Interviewer: What part of the target does the binder cover?

Designer: The target is an archaeal signal recognition particle 19 kDa protein. The binder, a nanobody, covers the end of one helix and the loop after it, a strand leading into another loop, and a face of the C-terminal helix. Every structure and effect on binding here comes from prediction, not measurement.

Interviewer: The target sequence is: MRITLYSEYFNEKNSRRLGRKINQKAAKNFTNEKLESILRDLKINFSTRKGAYPRTFYNESVIYDIESEIRKSSLIKIIERRLS

The starting nanobody is: QVQLVESGGGLVQAGGSLRLSCAASGNISHILGVGWYRQTPGSQRELVATIGAIRRFGAGNTNYVDSVKGRFTISGDNAKNTVYLQMSSLKPEDTAVYYCNLVKLDYDYVYVYDYWGQGTQVTVSS

Structure prediction before any mutation:
């Protein structure tokens, strides 16, 4: 099963309307390096590519292509907890 | 609970091959993936290879540390609940205790659990 994560999901500067999917407190701790470390610790292999949708301004988005049987919503919740 | 048992270690000449096995038993639902690590005395465990869990051990993507690419292969056998590390072209620097690690979720996604085996010694003589 494939999961696509967008760095916008975790960007503290995005509103939820602009794509943020975690609480703002957790998003303040986000970096791409932390996300990648979290995925490696979970044994979830991934690849990255440049994002197509810089939504608001400042960082190029990163797209994470993930193969796992976990539900996407559950993975996002686990990431949120690990960032908090 | 999950139990992991590594086997297949031993003494081998440089250039030789070994296959390590990590047999899993217990509550092995909701596995995210399995990894092989190795450790020498006085050092931290280092990651060697990972396999993502698609229907447990079977068909996930693999990843390898650069020092073992082309020489080691991680694979799974869902029927036996076992992950293998096929080690070829072994070098003295591959000498270490090898551990497997299994990561799973509880049913409710509340907790992530890590399980480790006891380790199996691999010794590569020159």
């Amino acid at each position: 099963m494939r999961i696509t994560l967008y760095s916008e999901y975790f960007n503290e500067k995005n509103s939820r309307r602009l794509g943020r999917k975690i609480n703002q407190k957790a998003a303040k701790n986000f970096t791409n390096e932390k996300l990648e470390s979290i995925l490696r610790d979970l044994k979830i292999n991934f690849s990255t590519r440049k994002g197509a949708y810089p939504r608001t301004f400042y960082n190029e988005s990163v797209i994470y292509d993930i193969e796992s049987e976990i539900r996407k919503s559950s993975l996002i919740k686990i990431i949120e907890r690990r960032l908090s | 609970q999950v139990q992991l048992v590594e086997s297949g270690g031993g003494l081998v000449q440089a250039g030789g091959s070994l296959r390590l096995s990590c047999a899993a038993s217990g509550n092995i639902s909701h596995i995210l993936g399995v990894g092989w690590y190795r450790q020498t005395p006085g050092s931290q465990r280092e990651l060697v290879a990972t396999i993502g869990a698609i229907r447990r051990f079977g068909a996930g993507n693999t990843n390898y540390v650069d020092s073992v690419k082309g020489r080691f292969t991680i694979s799974g056998d869902n029927a036996k609940n076992t992950v293998y590390l096929q080690m070829s072209s072994l070098k003295p620097e591959d000498t270490a205790v090898y551990y497997c690690n299994l990561v799973k979720l509880d049913y409710d996604y509340v907790y992530v659990y890590d399980y480790w085996g006891q380790g199996t010694q691999v010794t590569v003589s020159s």

Numbering runs sequentially along each chain, with no antibody scheme. Each step is compared with the incumbent, the best design so far. What does Asn101Ser do?

Designer: The binder's Asn101, in CDR3, lies against the target's Lys43 and hydrogen bonds to it. The predicted effect is strongly negative, so the starting design stays. The variant has no reliable placement on the target. Serine may be too short to preserve the contact with the lysine.

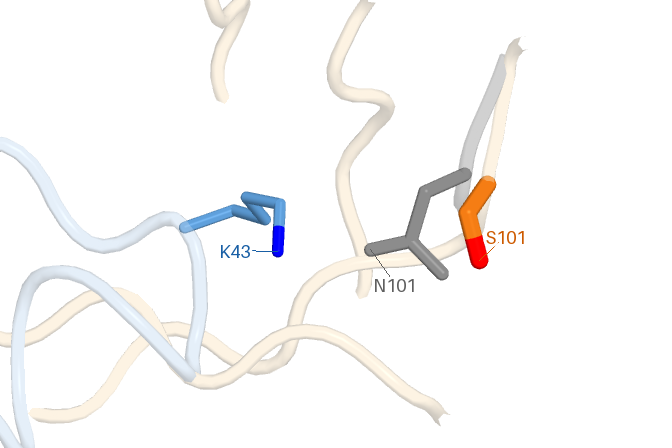
Asn101Ser beside Lys43, with the variant laid onto the earlier pose; the old side chain is gray, the new one orange and the target's residues blue. Each close-up shows one of several predicted models, with close polar atoms joined by dashes; some don't hold up in repeat predictions, and the text doesn't count them.

Interviewer: What about Leu32Phe, in CDR1?

Designer: Leu32 nestles against the target's Leu42, Ile44 and Ile70. The substitution is expected to hurt and is dropped. Again the binder's position is uncertain. Phenylalanine is also hydrophobic, but its rigid ring probably fits this patch less well.

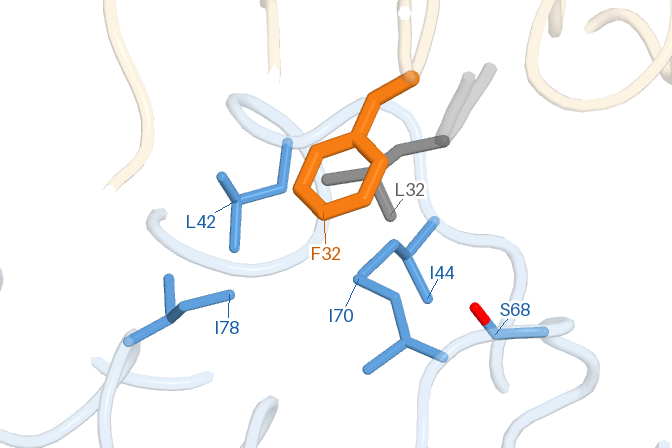
Leu32Phe with the target's Leu42, Ile44, Ser68, Ile70 and Ile78.

Interviewer: And Ile51Val, in CDR2?

Designer: Ile51 only grazes the target's Lys43 and Asn45. The predicted effect is neutral, and the incumbent stays. Valine grazes the same pair, while the binder's Ile54 loses contact with the target's Glu67. A methyl group seems to matter little at so marginal a position.

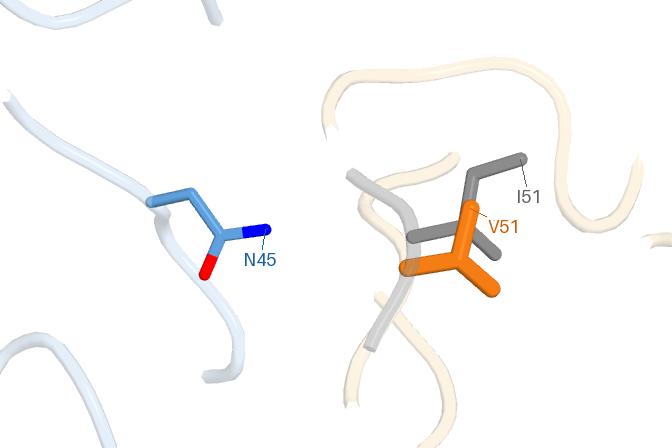
Ile51Val near the target's Asn45.

Interviewer: What happens with Arg55His/Leu105Val?

Designer: Arg55, in CDR2, has a backbone hydrogen bond with the target's Glu69, and Leu105, in CDR3, rests on the target's Ile70 and Ile78. The pair is expected to help, and this design becomes the incumbent. His55 keeps the backbone bond, while Val105 only brushes Ile78. Those contacts don't explain the gain, and neither substitution can take the credit alone.

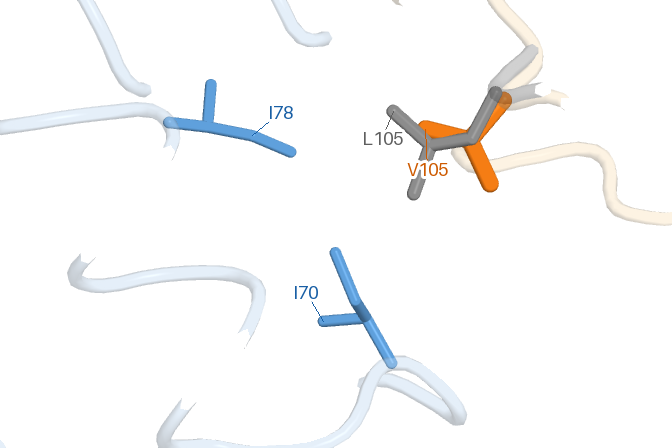
Leu105Val with the target's Ile70 and Ile78.

Interviewer: How does Leu32Met fare?

Designer: Leu32 still touches the target's Leu42, Ile44 and Ile70. The predicted effect is negative, so leucine stays. Methionine retains only Ile44. The binder's Asn61 gains packing with the target's Asn45, but its Tyr37 no longer leans on Lys43, its Thr50 loses a hydrogen bond to Asn45, and its Ile54 leaves Glu67. Since both a ring and an unbranched chain do worse, the patch probably suits leucine's compact, branched shape.

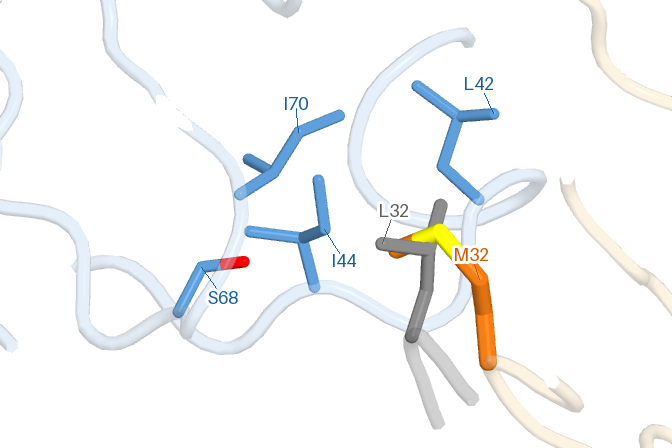
Leu32Met with the target's Leu42, Ile44, Ser68 and Ile70.

Interviewer: What of Tyr109His, in CDR3?

Designer: In the incumbent, Tyr109 sits against the target's Ile70. The substitution is expected to help greatly, and it joins His55 and Val105 in a new incumbent. His109 contacts both Ile70 and Arg71, hydrogen bonds to the backbone of Arg71, and makes a backbone hydrogen bond with Ser74. The binder's Asp108 also gains a backbone hydrogen bond with Arg71. The smaller ring, with nitrogens able to form hydrogen bonds, likely lets CDR3 settle against this target loop.

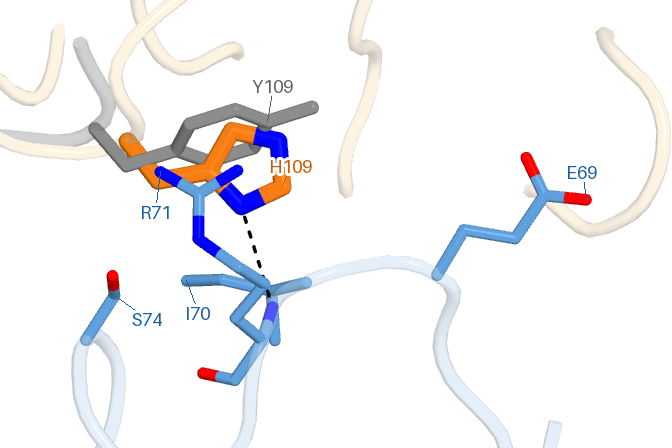
Tyr109His with the target's Glu69, Ile70, Arg71 and Ser74.

Interviewer: What does His55Arg/His109Tyr do?

Designer: It restores two starting residues. His55 has its backbone bond with the target's Glu69, and His109 engages Ile70, Arg71 and Ser74. The predicted effect is large and negative, so both histidines stay. Arg55 keeps the Glu69 bond, but Tyr109 merely skims Arg81, and the binder's Asp108 loses its bond with Arg71. New contacts from the binder's Ile54 to Glu69 and Asn61 to Glu67 don't compensate. Given the previous step, position 109 is probably the main cause.

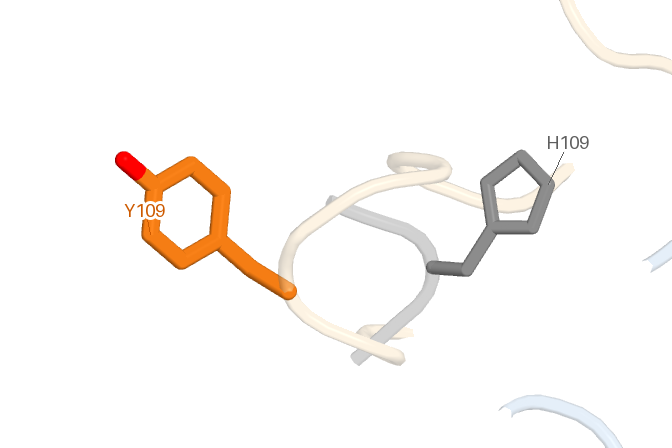
His109Tyr, with the old binder laid onto the new pose and no target residue close enough to draw.

Interviewer: And Val112Glu, further along CDR3?

Designer: Val112 lies on the target's Leu42 and Ile78. It is expected neither to help nor to hurt, and valine stays. Glutamate keeps both contacts, adds packing with Arg82, and forms salt bridges with Arg81 and Arg82, while the binder's Leu32 loses Leu42. The bridges may only repay that loss and the cost of drawing a charge out of water.

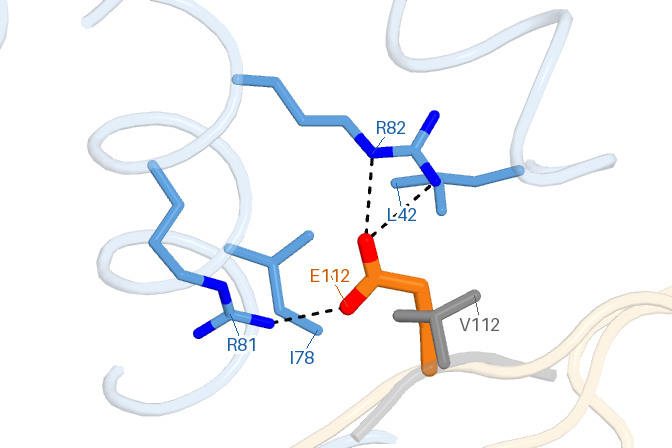
Val112Glu with the target's Leu42, Ile78, Arg81 and Arg82.

Interviewer: What about Gly33Trp, in CDR1?

Designer: Gly33 makes only faint contact with the target's Leu42 and Lys43. Tryptophan is expected to hurt badly and is discarded. No dependable binding arrangement emerges. The likely reason is that the target passes too close to leave room for a large side chain.

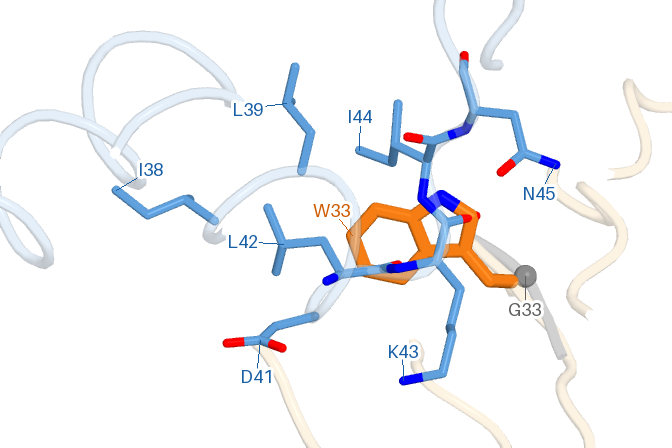
Gly33Trp, laid onto the earlier pose, with the target's Ile38, Leu39 and Asp41 through Asn45.

Interviewer: How does Val34Phe/Ile54Glu turn out?

Designer: Val34, in CDR1, just reaches the target's Lys43, and Ile54, in CDR2, rests against its Glu67 and Ser68. The predicted effect is strongly negative, so neither is kept. Phe34 still hardly meets Lys43, while Glu54 brings negative charge close to Glu67 and Glu69. The binder's Leu32 loses Leu42 and Ile44, and its Tyr37 stops lying against Lys43. New contacts appear from the binder's Tyr37 to Asp41, Leu47 to Arg40 and Asp114 to Arg82, suggesting a shifted interface. Charge repulsion is a plausible cause, but the added bulk at 34 could contribute too.

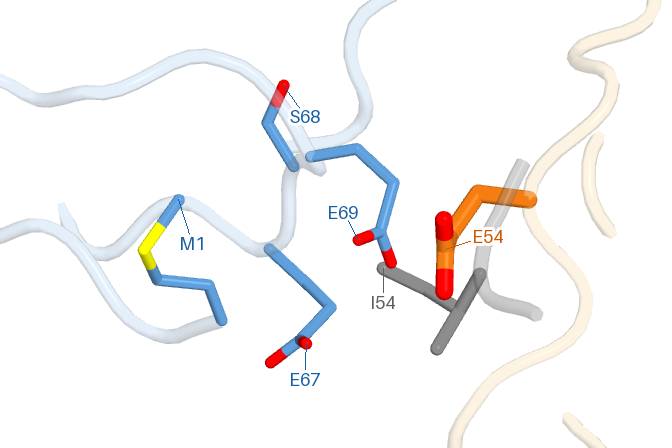
Ile54Glu with the target's Met1, Glu67, Ser68 and Glu69.

Interviewer: What does Asp108Gly do in CDR3?

Designer: Asp108 has a backbone hydrogen bond with the target's Arg71. The predicted effect is neutral, and aspartate stays. Glycine makes the same bond, which suggests the side chain adds little.

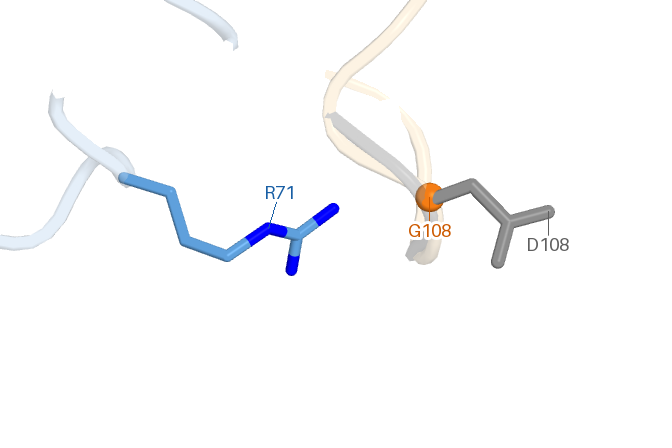
Asp108Gly beside the target's Arg71.

Interviewer: And its neighbour, with Tyr107Phe?

Designer: Tyr107 has only a glancing contact with the target's Arg71. No real change is expected, and the incumbent stands. Phenylalanine makes the same light contact, so the hydroxyl appears dispensable.

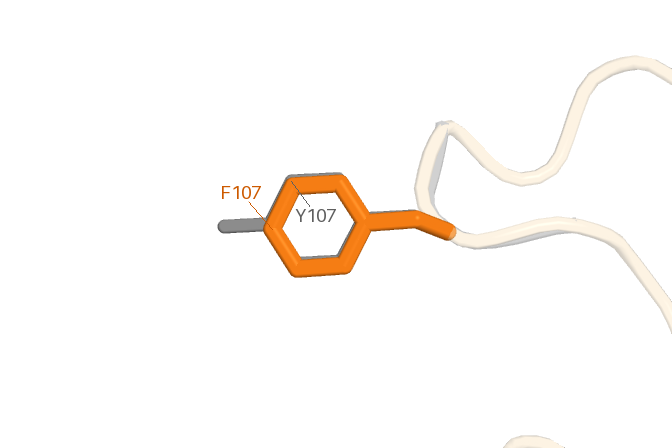
Tyr107Phe, with no target residue close enough to draw.

Interviewer: What happens with Gly33Phe?

Designer: Gly33 sits just within reach of the target's Leu42 and Lys43. The predicted effect is sharply negative, and glycine stays. As with tryptophan, the binder cannot be placed with any certainty. Even a single ring seems too much for the space.

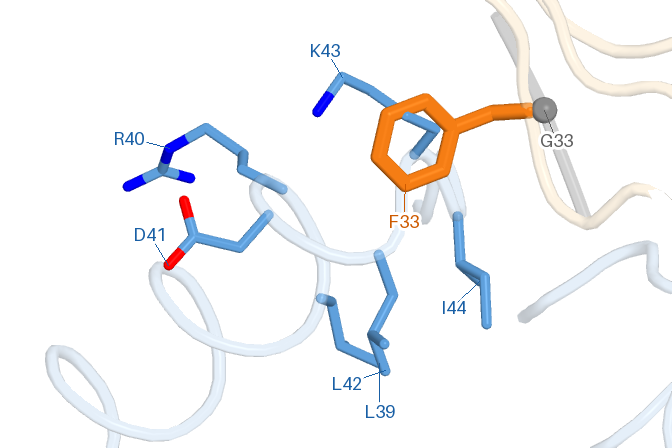
Gly33Phe, laid onto the earlier pose, with the target's Leu39 through Ile44.

Interviewer: What about Asp108Glu?

Designer: Asp108 meets the target's Arg71 through that backbone hydrogen bond. The substitution is expected to make little difference and is not adopted. Glutamate preserves the bond. Aspartate, glycine and glutamate all perform alike, as one would expect if the main chain does the work.

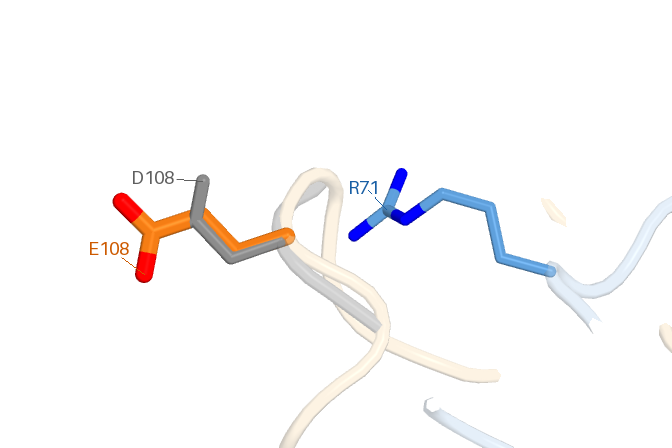
Asp108Glu beside the target's Arg71.

Interviewer: How does Ile54Leu/Tyr107Met fare?

Designer: Ile54 lies against the target's Glu67 and Ser68, and Tyr107 brushes its Arg71. Together they have a neutral predicted effect, leaving the incumbent in place. Leu54 keeps both contacts and adds Glu69, Met107 brushes Arg71, and the binder's Leu47 picks up the target's Arg40. An uncharged side chain of similar size seems acceptable at 54, though the added contacts bring no evident gain.

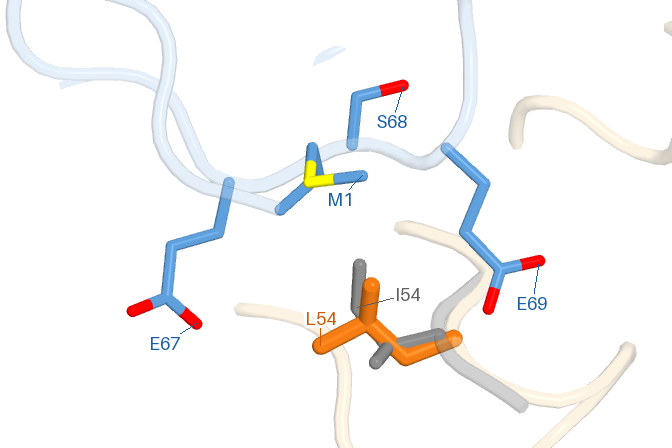
Ile54Leu with the target's Met1, Glu67, Ser68 and Glu69.

Interviewer: And Gly33Lys/Gly35Tyr, both in CDR1?

Designer: Both glycines lie at the fringe of the target's Lys43, and Gly33 also skims Leu42. The pair is expected to hurt severely and is dropped. The prediction gives no trustworthy arrangement of the complex. Crowding would fit the other results at 33, and a lysine might also repel Lys43, but the two substitutions' shares can't be separated.

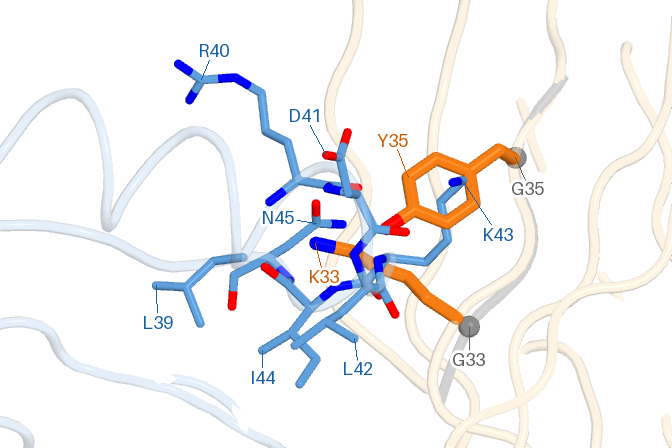
Gly33Lys/Gly35Tyr, laid onto the earlier pose, with the target's Leu39 through Asn45.

Interviewer: What does Tyr107Met do by itself?

Designer: Tyr107 is only in slight contact with the target's Arg71. The predicted effect is neutral, so tyrosine stays. Methionine touches Arg71 just as lightly, and the binder's His55 gains a hydrogen bond to Glu69. Position 107 apparently needs no aromatic ring.

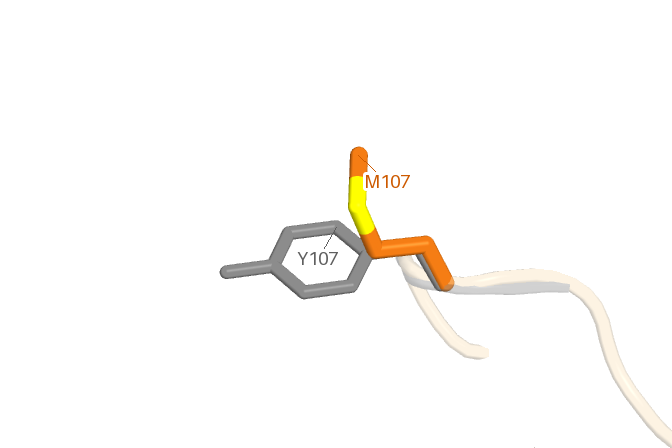
Tyr107Met, with no target residue close enough to draw.

Interviewer: Which design is best overall?

Designer: The one carrying Arg55His/Leu105Val/Tyr109His. It is predicted to bind far better than the starting nanobody, with moderate confidence in the modelled interface. Its sequence is: QVQLVESGGGLVQAGGSLRLSCAASGNISHILGVGWYRQTPGSQRELVATIGAIHRFGAGNTNYVDSVKGRFTISGDNAKNTVYLQMSSLKPEDTAVYYCNLVKVDYDHVYVYDYWGQGTQVTVSS

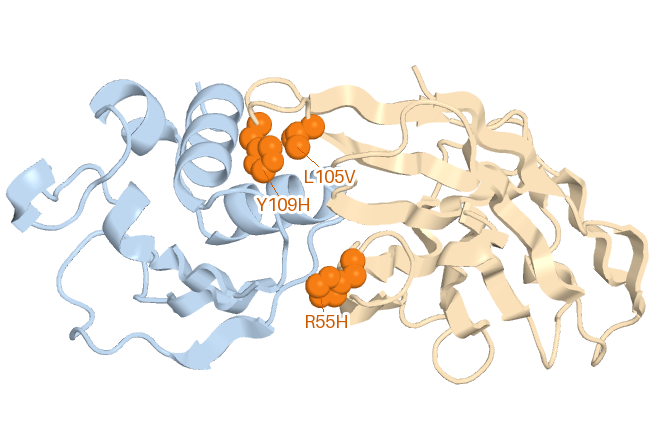
The whole final complex, with the target pale blue, the binder pale orange and the side chains that differ from the start as orange spheres.

Interviewer: So what does this target want from a binder?

Designer: The predictions favor aliphatic side chains over the target's Leu42, Ile44, Ile70 and Ile78. The binder's Leu32 covers the first three and does better than phenylalanine or methionine, while its Val103 and Val112 add contact with Leu42, and Val112 with Ile78. The target's Lys43 is held by the binder's Tyr37 and Asn101, where asparagine is much preferred to serine. The binder's Thr50 and Asn61 hydrogen bond with the target's Asn45.

The clearest predicted gain from one substitution is histidine at binder position 109, which both nestles and hydrogen bonds against the target's loop at Ile70 and Arg71. Backbone hydrogen bonds at binder positions 55, 108 and 110 support the interface. Positions 107 and 108 tolerate the alternatives tried, and salt bridges from 112 to the target's arginines bring no net benefit.

The predictions favor keeping glycine at 33 and an uncharged residue such as isoleucine or leucine at 54. The thing to avoid is bulk where CDR1 passes the target's Leu42 and Lys43 and, less certainly, negative charge facing its Glu67 and Glu69.